Tuning a minibinder against a DUF5063 protein

The starting design is a helical minibinder of 83 residues, modelled against a DUF5063 domain-containing protein from Gammaproteobacteria.

Target: MDNDYTKLVGVVGAFCRTVDHMEDYQRLPWLQTIGAQLEEIDAEMSRLRLELACQFFILPDLDFRFAMFCRLKDFLGDWDGYPLPGDDAADPDDHSGSLADDLTDIYFELDRGLVLYRDDPADPLPAVQLWHTGYVLHWREHLHDARCHLKALLPRFA

Starting design: MKRKEEKKLVKKVQKLKIKYIKKMEKQKTVEALRALLIILYAKIIKELEKVFPPNSKEFKQFKKFLKDQLDYIVKVFILRLKN

Computed backbone of the complex, before any changes:
């Protein structure tokens, strides 16, 4: 059986719990935890060899997405914004990257799969297929941008 | 002030999104899906302009967010056409 997804489901669950309880953390330890979790999620997602499929796709509710974004933006404060390619890195007002935006997008993709998983834990494939498809089509770029920002940010406080 | 207006904008965008998703579900071609995306994007930009000046950081951020989300939605519908 090459379909053991226990590790992936575990780290996805841990990430979503870390986001859900952000206000229970100091900001720096939270970011260090998130950084490690995103690294593991990227490693697990990049190893998947599945066909793309969207039969389980559910569009996010923009009200709930905006609420989570606002929570993350408020929590992250000055650490939220960062430059992306094409921005003027020297002009903070031109920075178009947002860690809150990246994490919100990833969070809702992963949480939707956890809902599927909890409905039938004996069959994790629908959840894993949802995550894989979204990763390839969309949130891989958000994940890599967030990781790049964290790699630049976290050593400044070590 | 800003958060209240942003909340109202998000609700209007959500309503537009739902309306156009229902239309996209009925389409059989990539060309028709992309045509609906163009219309939806234009309508959302019109709503965004009511809340933010076009040169503002907030306008640029919401515009980037909207394009990112709409591009994803279309990719999902294109994949559905392939089964």
């Amino acid at each position: 059986m090459d379909n053991d997804y226990t590790k992936l489901v575990g780290v996805v669950g841990a990430f979503c719990r870390t986001v859900d309880h952000m206000e229970d953390y100091q900001r720096l330890p939270w970011l260090q935890t998130i950084g490690a979790q995103l690294e593991e999620i990227d490693a697990e997602m990049s190893r998947l060899r599945l066909e793309l499929a969207c039969q389980f796709f559910i569009l996010p509710d923009l009200d709930f997405r905006f609420a989570m974004f606002c929570r993350l933006k408020d929590f992250l404060g000055d650490w939220d914004g960062y430059p992306l390619p094409g921005d003027d890195a020297a002009d903070p007002d031109d920075h178009s990257g947002s860690l809150a935006d990246d994490l919100t997008d990833i969070y809702f993709e992963l949480d939707r799969g956890l809902v599927l998983y909890r409905d039938d834990p004996a069959d994790p494939l629908p959840a894993v297929q949802l995550w894989h498809t979204g990763y390839v089509l969309h949130w891989r770029e958000h994940l890599h941008d967030a990781r790049c920002h964290l790699k630049a940010l976290l050593p400044r406080f070590a | 002030m800003k958060r209240k207006e942003e909340k109202k904008l998000v609700k209007k965008v959500q309503k537009l999104k739902i309306k156009y998703i229902k239309k996209m579900e009925k389409q059989k071609t990539v060309e028709a899906l992309r045509a609906l995306l163009i219309i939806l994007y234009a309508k959302i930009i019109k709503e965004l302009e009511k809340v933010f000046p076009p040169n503002s950081k907030e306008f640029k951020q919401f515009k980037k967010f909207l394009k990112d989300q709409l591009d994803y939605i279309v990719k999902v519908f294109i994949l559905r056409l392939k089964n």

The binder's first helix lies along the target's Leu62, Asp63 and Phe66. Its third helix touches the target's Arg65 and Ser96, and its fourth runs past the target's Asp105 and Glu109 to Phe57, Leu137, Leu52 and Cys54. All structures and effects here are computed, not measured, with each mutant judged by a prediction model's score for its interface.

The first mutant changes valine 13 to tyrosine in the first helix and scores below the starting design. The valine only grazes the target's Leu62, while the tyrosine rests on Pro60 and Leu62 and hydrogen bonds to the Pro60 backbone. However, the binder shifts and its Arg3 loses the target's Phe66, Cys70 and Asp74, so the ring may fit only at a cost elsewhere.

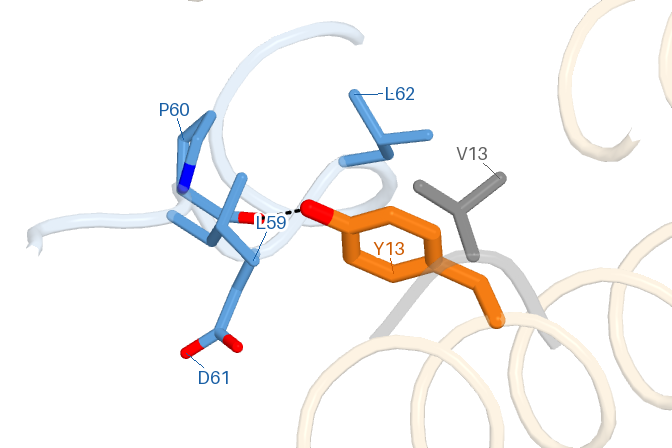
Valine 13 to tyrosine near target Pro60 and Leu62, with the old binder laid onto the new pose, the old side chain gray, the new one orange and target residues blue. Here and below, any dashes link polar atoms that lie close in one sampled model; the text goes by what most predictions agree on, which may be fewer bonds.

Changing phenylalanine 65 to glutamine, in the third helix, also scores below the start. The ring lies against the target's Arg65, whereas the glutamine touches Asp101, and the binder's Tyr72 and Ile73 lose hydrophobic contacts. A flexible amide is probably a poor substitute for a flat aromatic face here.

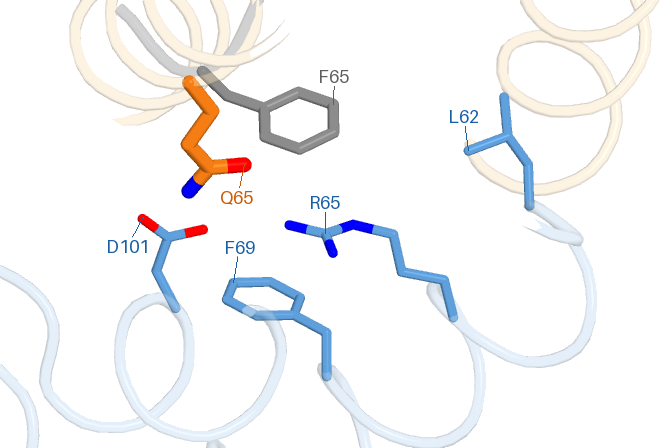
Phenylalanine 65 to glutamine, with target Leu62, Arg65, Phe69 and Asp101.

With leucine 79 to aspartate, in the fourth helix, the design scores far below the start. The leucine sits against the target's Leu52 and Cys54, and the mutant cannot be placed with confidence. Burying a carboxylate on a nonpolar patch is costly, which may be the reason.

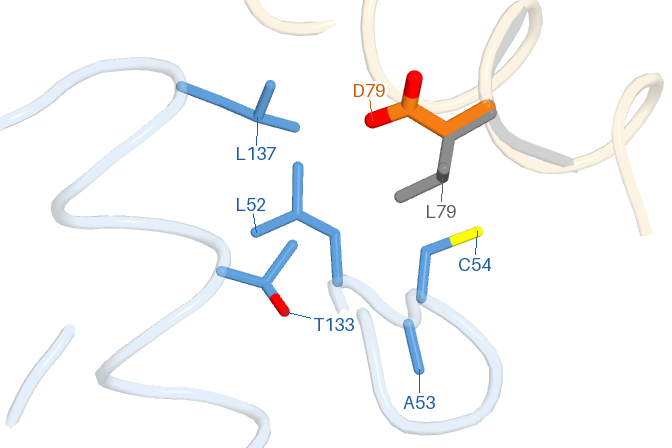
Leucine 79 to aspartate, laid onto the earlier pose, with target Leu52, Ala53 and Cys54.

Glutamine 69 to asparagine, also in the fourth helix, lands far below the start. The glutamine hydrogen bonds to the target's Asp105, while the asparagine touches Pro60 in a shifted pose. Being one carbon shorter, it may be unable to reach the original partner.

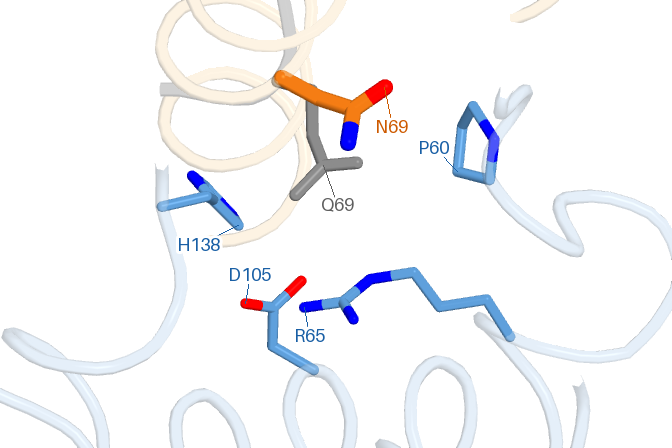
Glutamine 69 to asparagine, with target Pro60, Arg65 and Asp105.

The mutant with valine 76 to proline scores far below the start. The valine rests on the target's Phe57, and with proline the model finds no reliable arrangement. Proline lacks the backbone hydrogen that a helix needs and probably distorts the fourth helix.

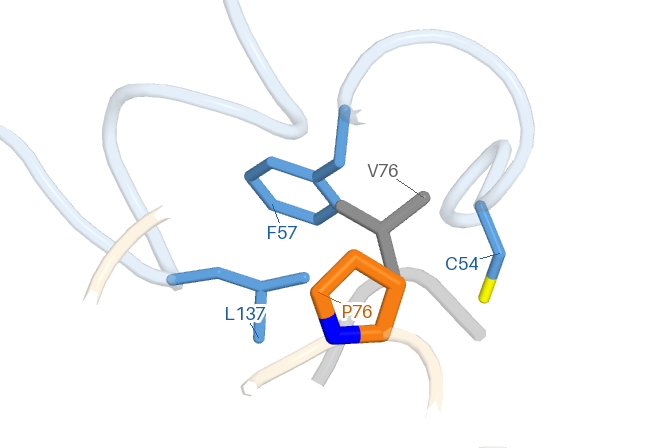
Valine 76 to proline, with target Cys54, Phe57 and Leu137.

At the same position, valine 76 to tryptophan likewise scores far below the start. The placement is again uncertain. Tryptophan is hydrophobic but much larger, so the two substitutions together suggest that the space beside the target's Phe57 needs a compact side chain on an intact helix.

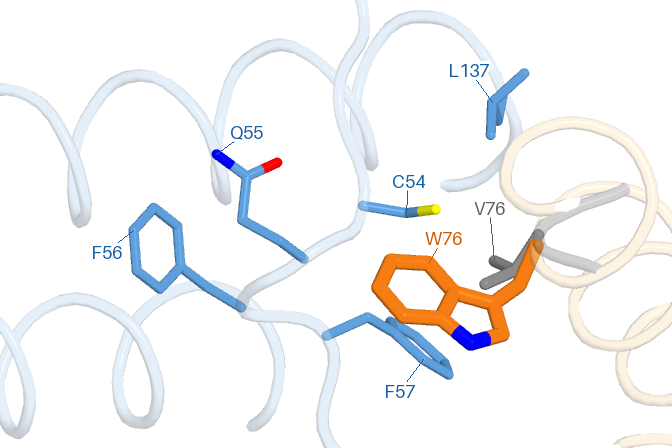
Valine 76 to tryptophan, laid onto the earlier pose, with target Cys54, Phe56, Phe57 and Leu137.

Back in the first helix, valine 10 to asparagine falls far below the start. The valine contacts the target's Leu62 and Phe66. The asparagine instead touches Asp61 and hydrogen bonds to the Leu62 backbone as the binder moves. That polar bond apparently cannot replace the hydrophobic packing.

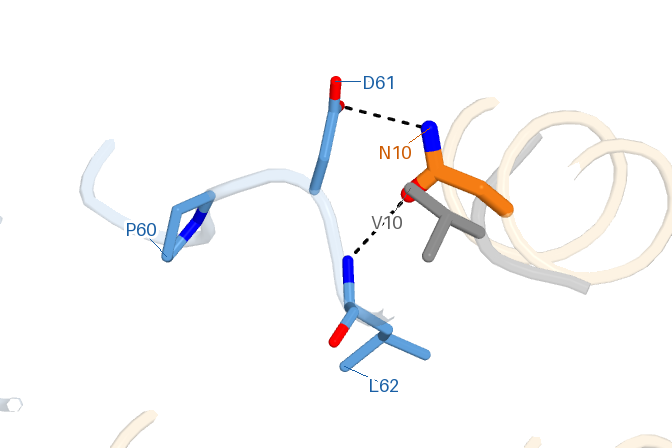
Valine 10 to asparagine, with the old binder laid onto the new pose, near target Pro60, Asp61 and Leu62.

Tyrosine 72 to lysine, in the fourth helix, scores far below the start. The tyrosine nestles among the target's Phe57, Glu109, Gly134, Leu137 and His138 and hydrogen bonds to Glu109. The mutant has no dependable pose. Lysine could in principle pair with the glutamate, but probably cannot fill the site as a ring does.

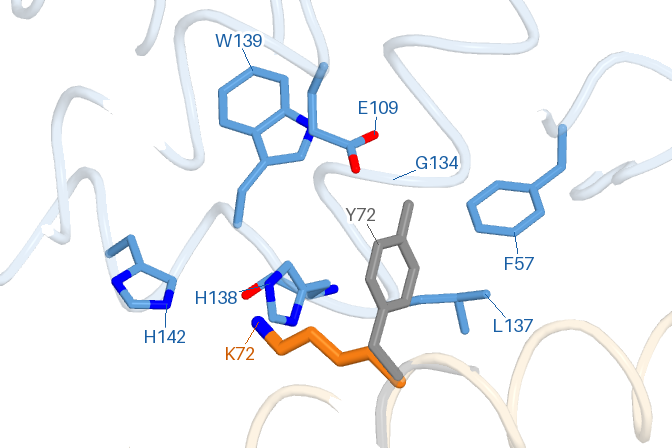
Tyrosine 72 to lysine, laid onto the earlier pose, with target Phe57, Glu109, Gly134, Leu137 and His138.

Changing lysine 7 to methionine, in the first helix, gives a mutant that scores below the start. The lysine lies on the target's Phe66, while the methionine only brushes Phe66 and Asp63, and the binder's Arg3 also leaves that ring. A more hydrophobic side chain does not guarantee closer packing.

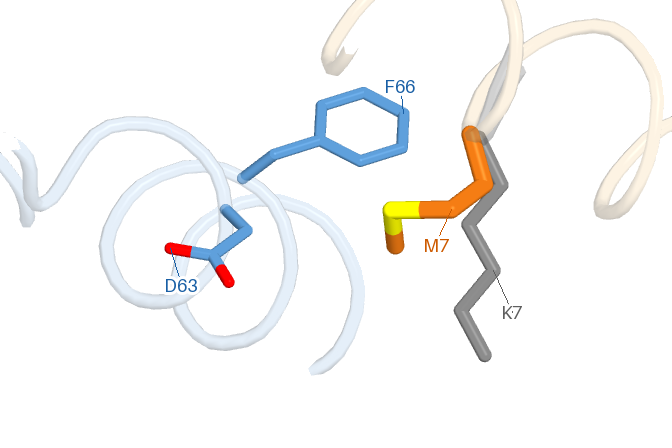
Lysine 7 to methionine, with target Asp63 and Phe66.

Lysine 64 to arginine, in the third helix, scores above the start and becomes the running best. The lysine touches the target's Ser96, and the arginine keeps that contact and adds Leu84. The binder's Val13 also settles onto the target's Leu62. Arginine keeps the positive charge near an acidic part of the target, and its longer reach and flat tip may give it more surface to lean on.

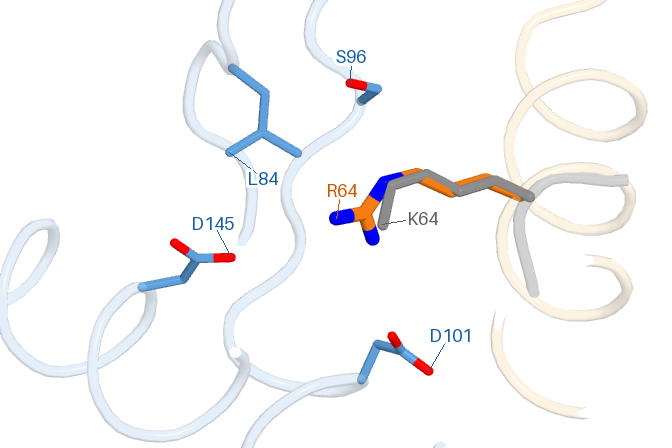
Lysine 64 to arginine, with target Leu84, Ser96, Asp101 and Asp145.

With Arg64 carried forward, leucine 79 to tyrosine scores about level with the running best and is not kept. In that design the leucine touches the target's Leu52, Ala53 and Cys54, and the tyrosine retains Leu52 and Cys54. Set beside the aspartate mutant, this suggests that the site needs a nonpolar surface but is tolerant of its shape.

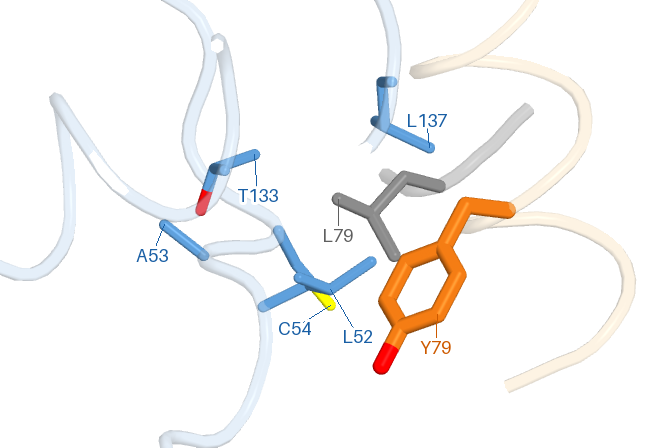
Leucine 79 to tyrosine, with target Leu52, Ala53 and Cys54.

Lysine 11 to proline scores far below the running best. The lysine forms a salt bridge with the target's Asp63, whereas the proline makes no lasting contact. The binder shifts, and its Arg3 and Lys7 leave the target's Phe66. Both the lost charge and a kink in the first helix could contribute.

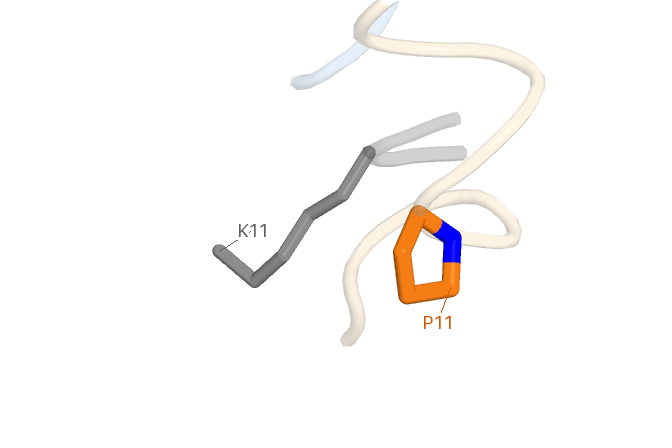
Lysine 11 to proline, with the old binder laid onto the new pose and no target residue close enough to draw.

Further along that helix, lysine 17 to isoleucine comes in far below the running best. The lysine lies across the target's Leu59 and Leu62 and hydrogen bonds to the Pro60 backbone. Isoleucine touches only Pro60, and contacts on the binder's fourth helix are lost too. The position seems to need a long side chain with a hydrogen bond donor in this pose.

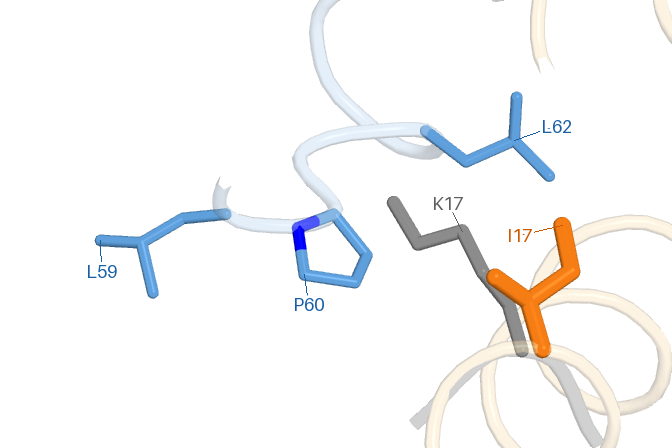
Lysine 17 to isoleucine, with target Leu59, Pro60 and Leu62.

The glutamine 14 to proline mutant also scores far below the running best. The glutamine contacts the target's Asp61 and Leu62 and hydrogen bonds to the Leu62 backbone. Proline cannot donate that bond and touches Asp63 instead, while the binder's Arg3 and Glu6 slide off the target's Phe66. Distortion of the first helix is again plausible.

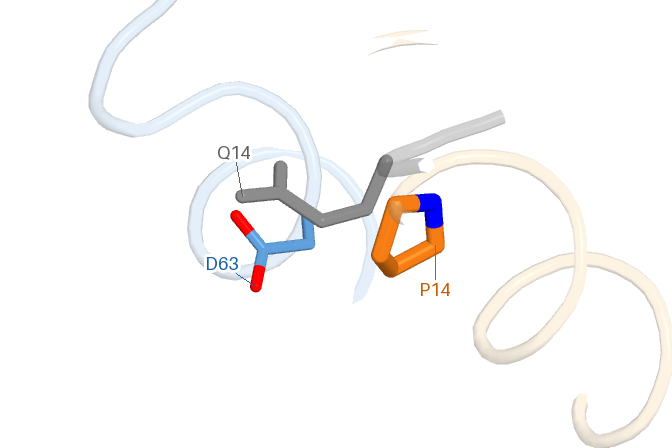
Glutamine 14 to proline, with the old binder laid onto the new pose, near target Asp63.

Aspartate 68 to glycine, in the loop before the fourth helix, scores above the running best and is kept. The aspartate hydrogen bonds to the target's His142 but sits close to the like charge of Asp105. Glycine merely skims His138, and the binder moves, bringing its Lys60 to the target's Asp94 and His95 and its Gln61 to Lys73. Its Lys17 gives up the target's Pro60 and Leu62. Relief of repulsion, a more flexible loop or both may explain the gain.

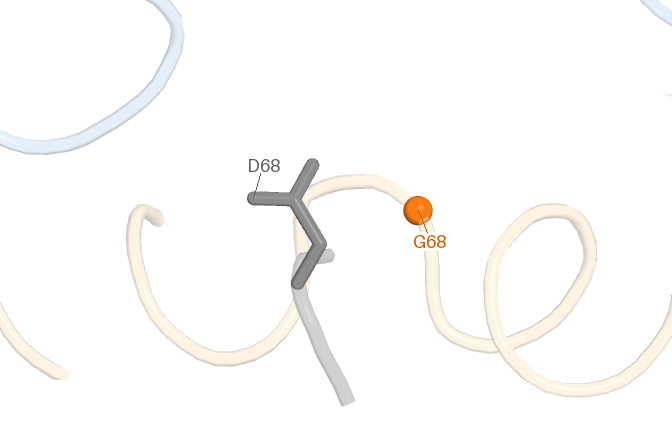
Aspartate 68 to glycine, with the old binder laid onto the new pose and no target residue close enough to draw.

The best design overall combines lysine 64 to arginine with aspartate 68 to glycine. It scores far above the start, and its interface is predicted with confidence.

Final design: MKRKEEKKLVKKVQKLKIKYIKKMEKQKTVEALRALLIILYAKIIKELEKVFPPNSKEFKQFKRFLKGQLDYIVKVFILRLKN

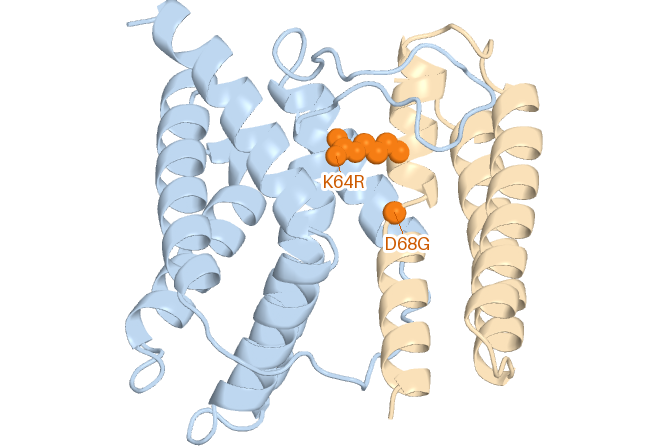
The final complex, with the target pale blue, the binder pale orange and the substituted positions as orange spheres.

The predictions favor a binder that covers this target's hydrophobic patches and brings positive charge to its acidic surface. Binder position 10 needs a nonpolar side chain against the target's Leu62 and Phe66, with an aromatic ring at 65 on the same patch. On the fourth helix, the favored side chains are tyrosine at 72, a compact hydrophobe at 76, and leucine or tyrosine at 79. In the final pose, positions 72 and 76 meet the target's Phe56 in place of Phe57.

Among polar positions, the binder's Gln14 bonds to the target's Leu62 backbone, and its Gln69 now reaches Arg65 and Glu109. The binder's Arg64 ends up in salt bridges with the target's Asp102, Glu141 and Asp145, while its Lys60, Lys63 and Lys67 engage the acidic loop from Ala89 to Ser96. Glycine is favored over aspartate at binder position 68. The lysines at 7, 11 and 17 outscore the replacements tried, although only Lys7 remains in the final interface. The predictions argue against proline in the contacting helices, bulky rings at 13 or 76, a shorter amide at 69, and amides or charges in place of the main hydrophobic contacts.